# Side-chain replacements in a minibinder against a DUF3304 protein

The target is a DUF3304 domain-containing protein from Betaproteobacteria.

Target sequence: MKIWKPALGALAALSLSSCATPFDSGNEPGQMLVPVNHTHRYAPNIFVEDAWAGNVDAHGGGGGATCCIAGRKDWSKPALVQWRWGAEDDPATGKITVAGEDRSALVPFPRAPHRINKSIKDDWSREDFLADEIYLCVIFRTVDTVEFAFSSTRSGCTTK

The binder is a helical miniprotein of 72 residues.

Starting sequence: MSKEAREFVEAIAKRFDLNEEKVEKLYKKAFEKSGFSPSEEDEFLKMFYNAVRTLRKKEGMTKKEFEELADR

Co-folded model of the target and the binder:
Amino acid sequence: MKIWKPALGALAALSLSSCATPFDSGNEPGQMLVPVNHTHRYAPNIFVEDAWAGNVDAHGGGGGATCCIAGRKDWSKPALVQWRWGAEDDPATGKITVAGEDRSALVPFPRAPHRINKSIKDDWSREDFLADEIYLCVIFRTVDTVEFAFSSTRSGCTTK
Amino acid sequence: MSKEAREFVEAIAKRFDLNEEKVEKLYKKAFEKSGFSPSEEDEFLKMFYNAVRTLRKKEGMTKKEFEELADR
């Protein structure tokens, strides 16, 4: 007897992850998310609006990407970034020395990204494809500072 | 269960107003049934987050309905 059929409904939703490119909001392509962490703190979970950006180790990032914030015509409005700094402990004793803390910030976009959008036209150049900035870098500059940058590659986020 | 997965489950429960123990139970069952290896857990996390968001936000599944999935 297949007693897991209701759970298979949820698992079927999981299997829809033949992971489509960024979800379009109308005619605007979305952005994949790449966290980059220049701080000594660990961030266990990062959200940009309704999109989960994963976690990022101290002095880490750029190795993976998650999908996606919705595309938009107007990039002048900031996005809400919510994250947590994980607790720090003394490696010798295991005692917590710095409490974990939840953080948020309204983070401005530096500009609109350069994107391929085939719903606008079909004659994009090779240079346009190479410059397609599908990644939004979510950059923890300091423990108090988060910035956005756009990049055509995941590794390009790590230089930001 | 890894530290990353525990932190993920906690964050999901808080974000979607769900009972953490129910989310953990469902996470473990879904991961076991998924066929993903431990080295593929990062991909599973992405899929699991998207499923929870779809059911709770897009489909409007209530807290009670969602948490009942864990009990099956």

The site centers on the target's strand residues N45, F47 and W52, with acidic D50 in an adjoining loop. Binder helix 1 lays E7, F8, A11 and R15 against this region, while its K14 forms a salt bridge with target D102. Binder helix 3 packs L45, K46 and Y49 against target W52, and engages target D50 through Y49, R53 and K57.

All structures and binding outcomes here are computed predictions, not measurements. Each variant is compared with the baseline, the best design up to that point.

Variant 1. Compared with the baseline, the binder carrying F44W shows a predicted loss of affinity. Binder F44, in helix 3, has no stable contact with the target, and with the larger tryptophan the binder cannot be placed reliably. The contacts do not explain the loss.

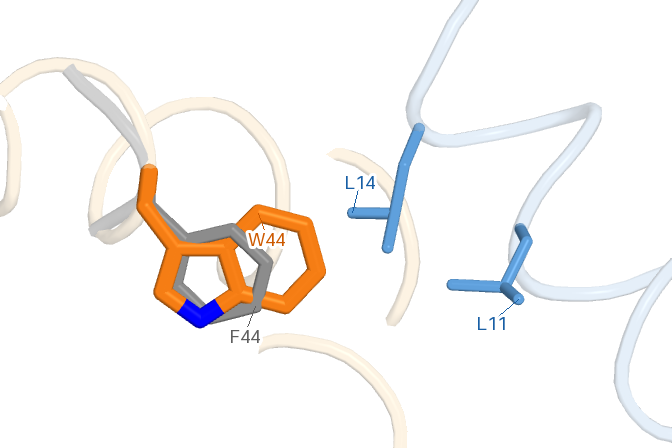
F44W overlaid on the baseline pose near target L11 and L14, with the old side chain gray, the new one orange and target residues blue. Dashes in these pictures mark polar contacts in a single prediction; only those that persist from model to model count as bonds in the text.

Variant 2. When D42F is modeled, the complex is destabilized. The replacement trades a small acid in helix 3 for an aromatic ring. The aspartate has no lasting target contact to lose, and the variant's docking is too uncertain to show what the ring does.

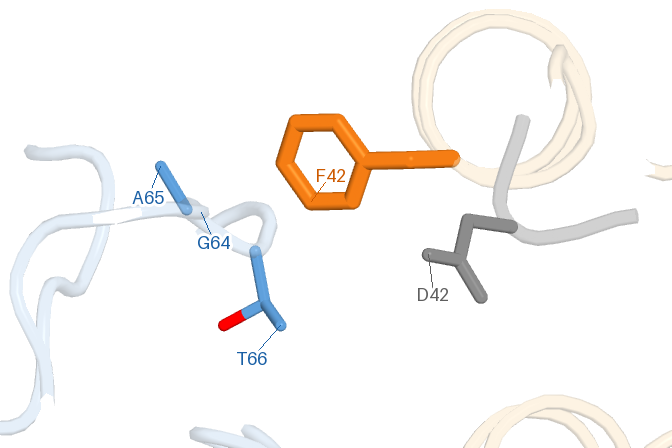
D42F beside target G64, A65 and T66.

Variant 3. With K3E, R15F and Y49V, predicted affinity falls. In the baseline, binder K3 makes no persistent contact, but R15 and Y49 both lie against target F47. R15 also hydrogen-bonds to target Q82 and the E49 backbone, while Y49 meets target W52 and bonds to the D50 backbone. Phenylalanine and valine side chains cannot make these bonds. That is a plausible cause, although no dependable complex emerges and the three effects cannot be separated.

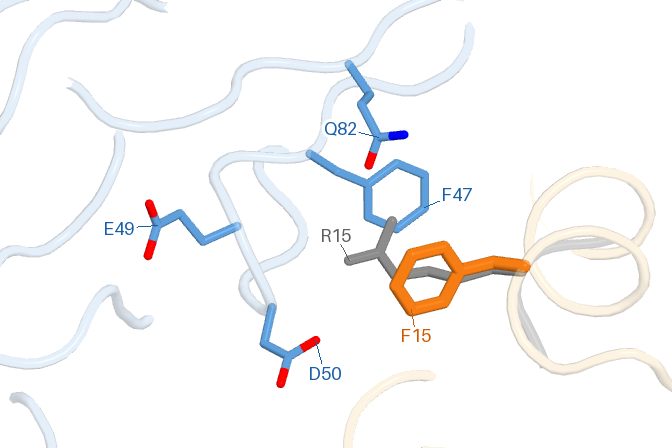
R15F overlaid on the baseline pose, with target F47, E49, D50 and Q82.

Variant 4. R53F is predicted to be a probable impairment. Binder R53, in helix 3, donates a hydrogen bond to the backbone of target D50, which a phenyl ring cannot do. The starting design may depend on that bond, but the variant has no well-defined binding geometry in which to check.

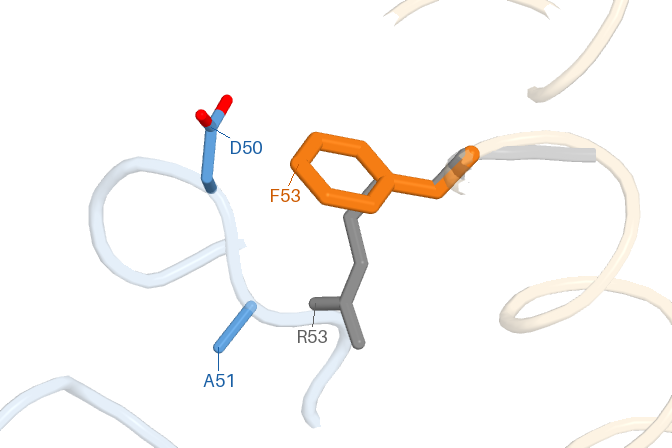
R53F overlaid on the baseline pose, with target D50 and A51.

Variant 5. Relative to the baseline, the binder carrying R15I loses predicted affinity, and its position on the target is uncertain. Arginine at this helix 1 site offers a long stem to target F47 and a polar tip to Q82 and the E49 backbone. Isoleucine is short, branched and nonpolar, so this single replacement suggests that reach and hydrogen bonding matter here.

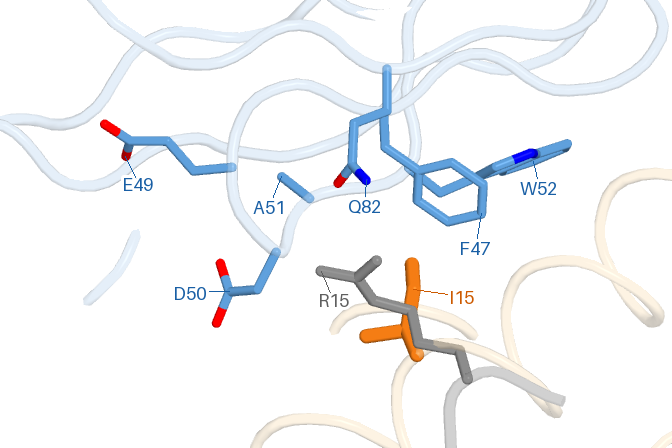
R15I among target F47, E49, W52 and Q82.

Variant 6. Modeling E7M, F48Q and L55I together destabilizes the complex, leaving no trustworthy arrangement. Of the original residues, only binder E7 steadily engages the target, resting on Y42 and P44 and hydrogen-bonding to Y42 and, through its backbone, N45. Methionine gives up the polar side chain. The two helix 3 replacements could instead disturb the binder's own packing, so the cause remains open.

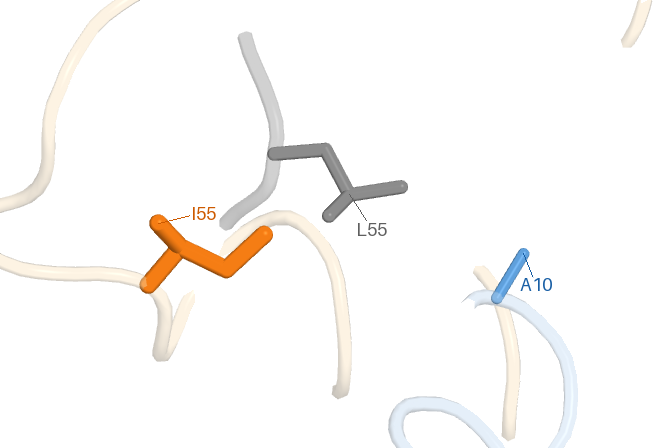
L55I overlaid on the baseline pose near target A10.

Variant 7. With E7A, F48D and R72V, computed affinity drops and the docking is unresolved. Alanine lacks the carboxylate that binder E7 offers to target Y42. Binder F48 and the terminal R72 have no regular partners on the target, although exchanging a helical phenylalanine for a charged residue may weaken the fold. No single replacement can be blamed.

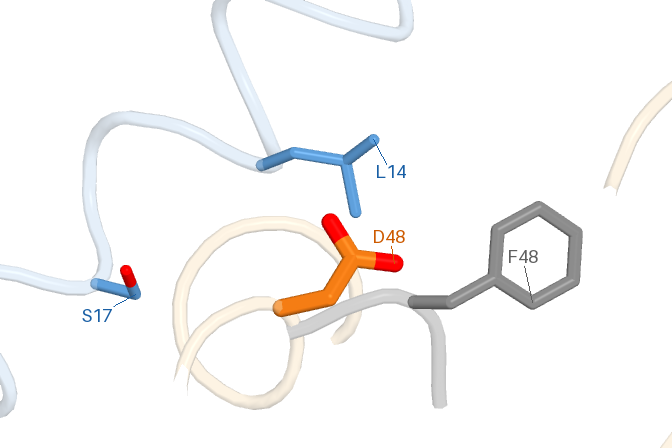
F48D overlaid on the baseline pose near target L14 and S17.

Variant 8. A11L, R15N and L45M amount to a probable impairment in the model. Binder A11 originally fits against target N45 and F47, and binder L45 against target W52. Leucine may crowd the first site, and asparagine is probably too short to reproduce the bonds of R15. Both are inferences, since the new contacts cannot be assigned.

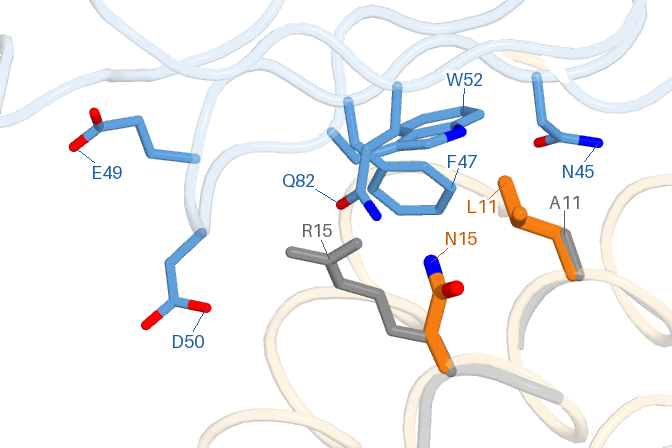
R15N and A11L overlaid on the baseline pose, with target N45, F47, E49 and Q82.

Variant 9. Against the baseline, the binder carrying K3Y shows lower predicted affinity. Binder K3 sits at the beginning of helix 1 without a consistent target partner, and the tyrosine variant finds no convincing placement. The contacts offer no explanation.

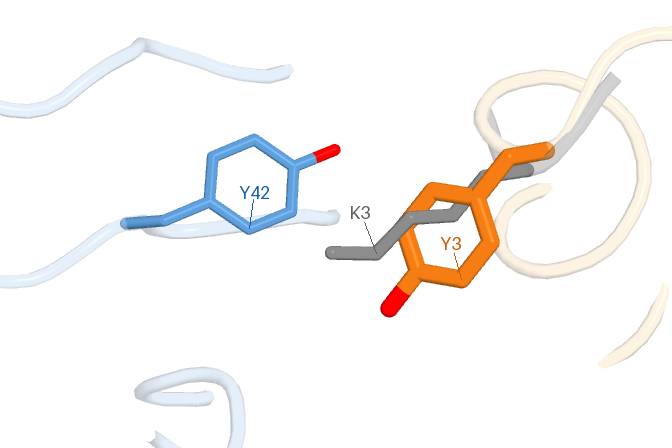
K3Y overlaid on the baseline pose near target Y42.

Variant 10. When A11S, R15K and K46S are modeled, the complex is destabilized and its geometry is uncertain. Serine puts a hydroxyl where binder A11 meets target N45 and F47. Lysine keeps the charge of binder R15 but lacks its branched array of hydrogen-bond donors. K46S shortens a side chain that lies on target W52 and T66. The result applies to the combination and need not hold for each member.

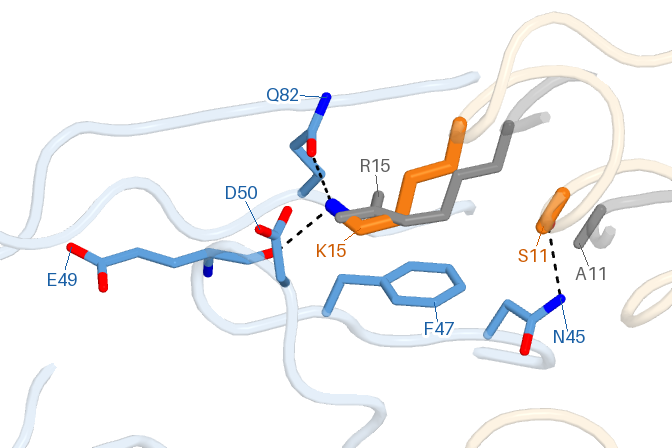
R15K and A11S with target N45, F47, E49 and Q82.

Variant 11. With K3I, expected affinity falls, again without a reliable docking. Both single replacements of binder K3 thus do worse, although neither removes a steady contact. An exposed helix end may simply suit a flexible, charged residue better than a bulky, uncharged one.

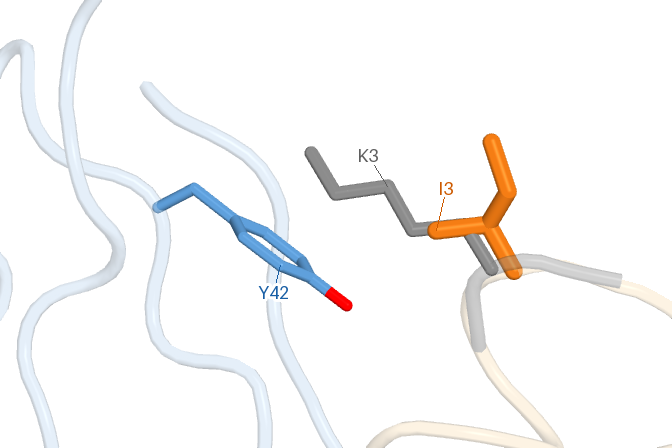
K3I overlaid on the baseline pose near target Y42.

Variant 12. For R53I, the prediction is a probable impairment, with no clear binding mode. Like phenylalanine, isoleucine has no side-chain donor for the backbone of target D50. The two results together suggest that this bond is useful in the starting design, which is still the baseline.

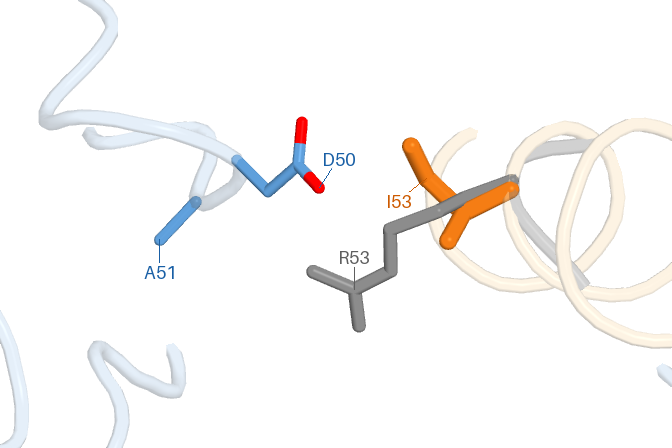
R53I overlaid on the baseline pose, with target D50 and A51.

Variant 13. Compared with the baseline, the binder carrying K46S shows a large gain in predicted affinity. Serine keeps the lysine's contacts with target W52 and T66 but drops its hydrogen bond to the A65 backbone. The binder shifts: its Y49 now reaches target A51, its N50 bonds to the backbone of target C67, and its E65 meets target W4, while its A11 leaves target F47. A small residue here probably lets helix 3 seat more favorably. The loss in variant 10 therefore points to A11S, R15K or both. K46S is carried forward.

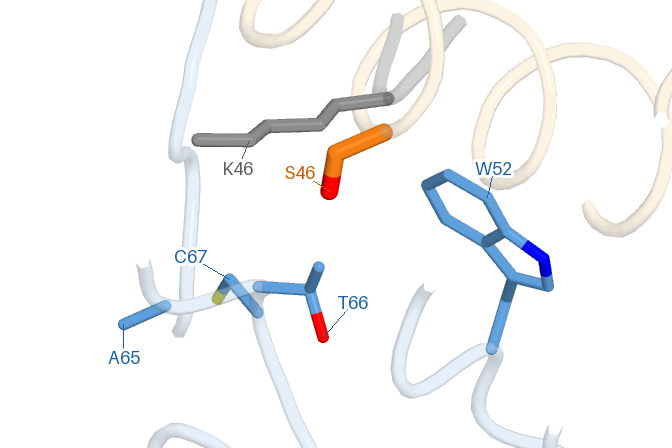
K46S with target W52, A65, T66 and C67.

Variant 14. When F8A, M47V and R72V are modeled, the complex is strongly destabilized, and the binder moves. Alanine at binder position 8 still touches target W52, but offers far less surface than a ring. Binder M47 lies on target L14 and S15, whereas valine only grazes S15. Binder R72 lies on target L8, and its replacement merely brushes W4. Reduced packing probably accounts for the loss, in unknown shares.

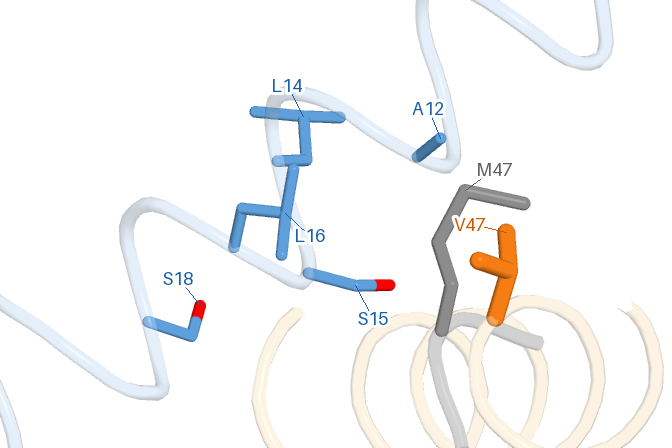
M47V with target A12, L14, S15, L16 and S18.

Variant 15. With L45Y, R53F and R72Q, predicted affinity rises. Binder Y45 presents an aromatic ring to target W52 in place of leucine. F53 gives up the arginine's hydrogen bond but stays against target D50 and adds P22, whose ring is a good partner for an aromatic face. Q72 retains only a glancing contact with target L8. As the binder repositions, its Y49 gains packing on target D50 and its L55 on target L14, while S46 loosens from target W52 and the bonds to target N45 and C67 disappear. R53F alone hurts the starting design, so either its effect depends on context or its companions outweigh it. All three replacements join the baseline.

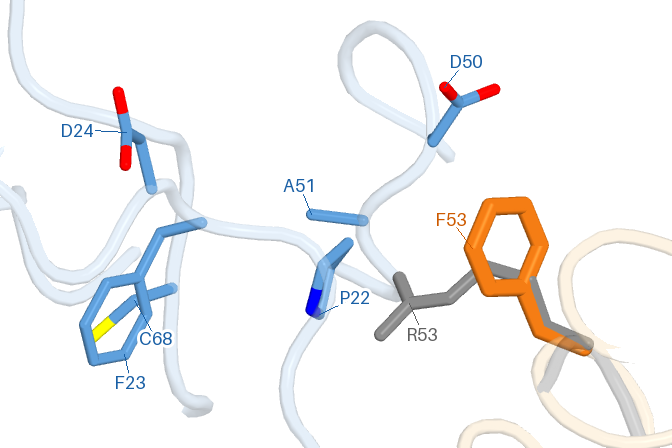
R53F with target P22, F23, D24, D50 and A51.

Variant 16. E59L is a probable impairment, and the predicted loss is large. Binder E59, late in helix 3, rests against target W4, and the leucine variant cannot be docked with confidence. Leucine might seem a natural partner for tryptophan, but the reach or charge of glutamate apparently matters more here than added hydrophobicity.

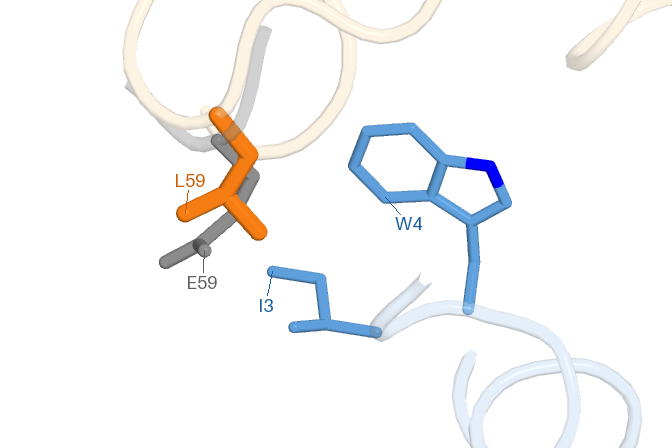
E59L overlaid on the baseline pose near target I3 and W4.

Variant 17. Relative to the baseline, the binder carrying D42F shows essentially no change in predicted affinity. The aspartate only skims target N55, whereas phenylalanine lies against W52, G54, G64 and T66. The bonds to target N45 and C67 return, as does the packing of binder S46 on W52, but binder M61 and E65 lose their packing on target W4. Gains in one region seem to cancel losses in another. D42F, harmful in the starting design and neutral here, is not kept.

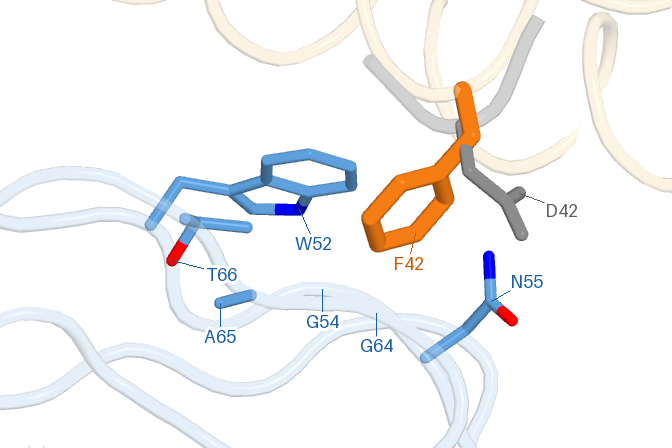
D42F with target W52, G54, N55, G64 and T66.

Variant 18. Modeling G35Y, S46M and Y49W greatly destabilizes the complex, and no credible placement remains. Methionine restores a long side chain where shortening helped. Tryptophan may not fit where binder Y49 lies among target F47, D50, A51 and W52, and it lacks the tyrosine hydroxyl for bonding to the D50 backbone. Binder G35 has no stable target contact, but its loop may need glycine's flexibility. Any of the three could contribute.

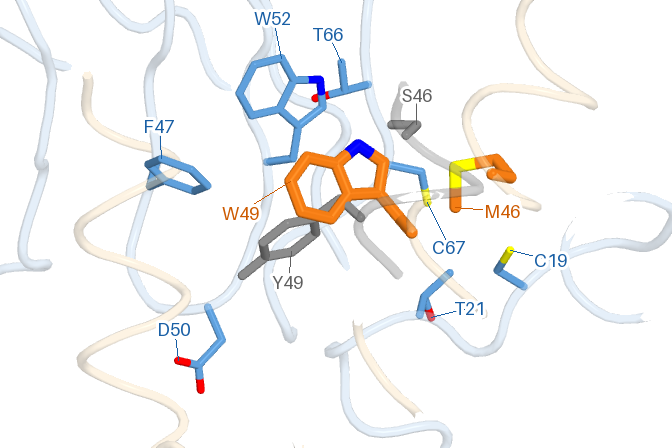
Y49W and S46M overlaid on the baseline pose, with target F47, D50, W52, T66 and C67.

Variant 19. With E7D, D42F and M47A, predicted affinity falls sharply. Binder D7 keeps the contact with target P44 and adds a backbone hydrogen bond to N45. Binder F42 lies on target W52, G54 and T66, and S46 regains its packing on W52. Binder A47 still meets target S15 but lacks the methionine's contact with L16. Because D42F alone is neutral on this baseline, suspicion falls on the two shortened side chains. A role for M47A would agree with variant 14, though neither variant isolates position 47 and the modest contact changes do not fully explain so large a loss.

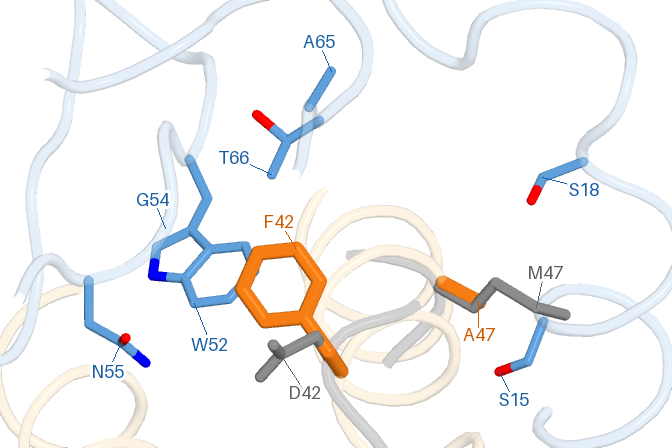
M47A and D42F with target S15, S18, W52, G54 and T66.

The best design overall is variant 15, which carries L45Y, K46S, R53F and R72Q. It is predicted to bind far better than the start, with a confidently modeled interface.

Final sequence: MSKEAREFVEAIAKRFDLNEEKVEKLYKKAFEKSGFSPSEEDEFYSMFYNAVFTLRKKEGMTKKEFEELADQ

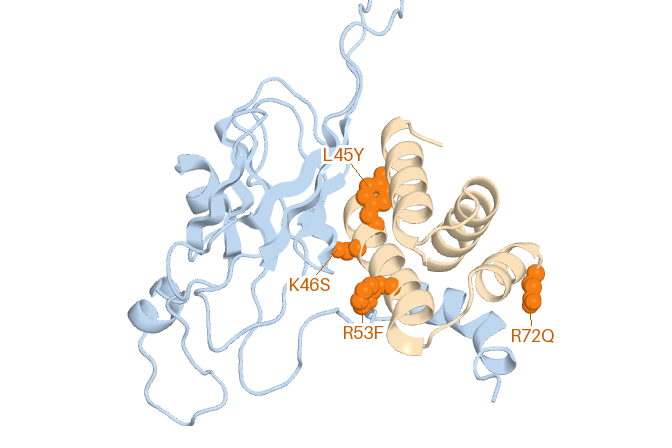
The final complex, with the target pale blue, the binder pale orange and the side chains that differ from the start as orange spheres.

The predictions favor a binder that covers target F47 and W52 while hydrogen-bonding to the neighboring backbone at E49 and D50. Arginine at binder position 15 and tyrosine at 49 each combine packing with such a bond. Aromatic residues at 8 and 45 lie against W52, a small A11 fits against target N45, and K14 pairs with target D102. The clearest single preference is for a small serine over lysine at binder position 46.

The favored design also holds the target's N-terminal region. Hydrophobic binder residues L26, M47 and L55 cover the helical target residues L11, L14, S15 and L16, while binder E59, M61 and E65 gather around target W4. Binder F53 reaches target P22, but it is supported only in company with Y45, S46 and Q72.

The predictions argue against hydrophobic replacements of binder K3, R15 and E59. Less directly, because the evidence comes from combinations, they disfavor shrinking E7, F8 or M47, lengthening S46, or replacing Y49. Extra packing from binder position 42 brings no predicted benefit when contact with target W4 is lost along with it.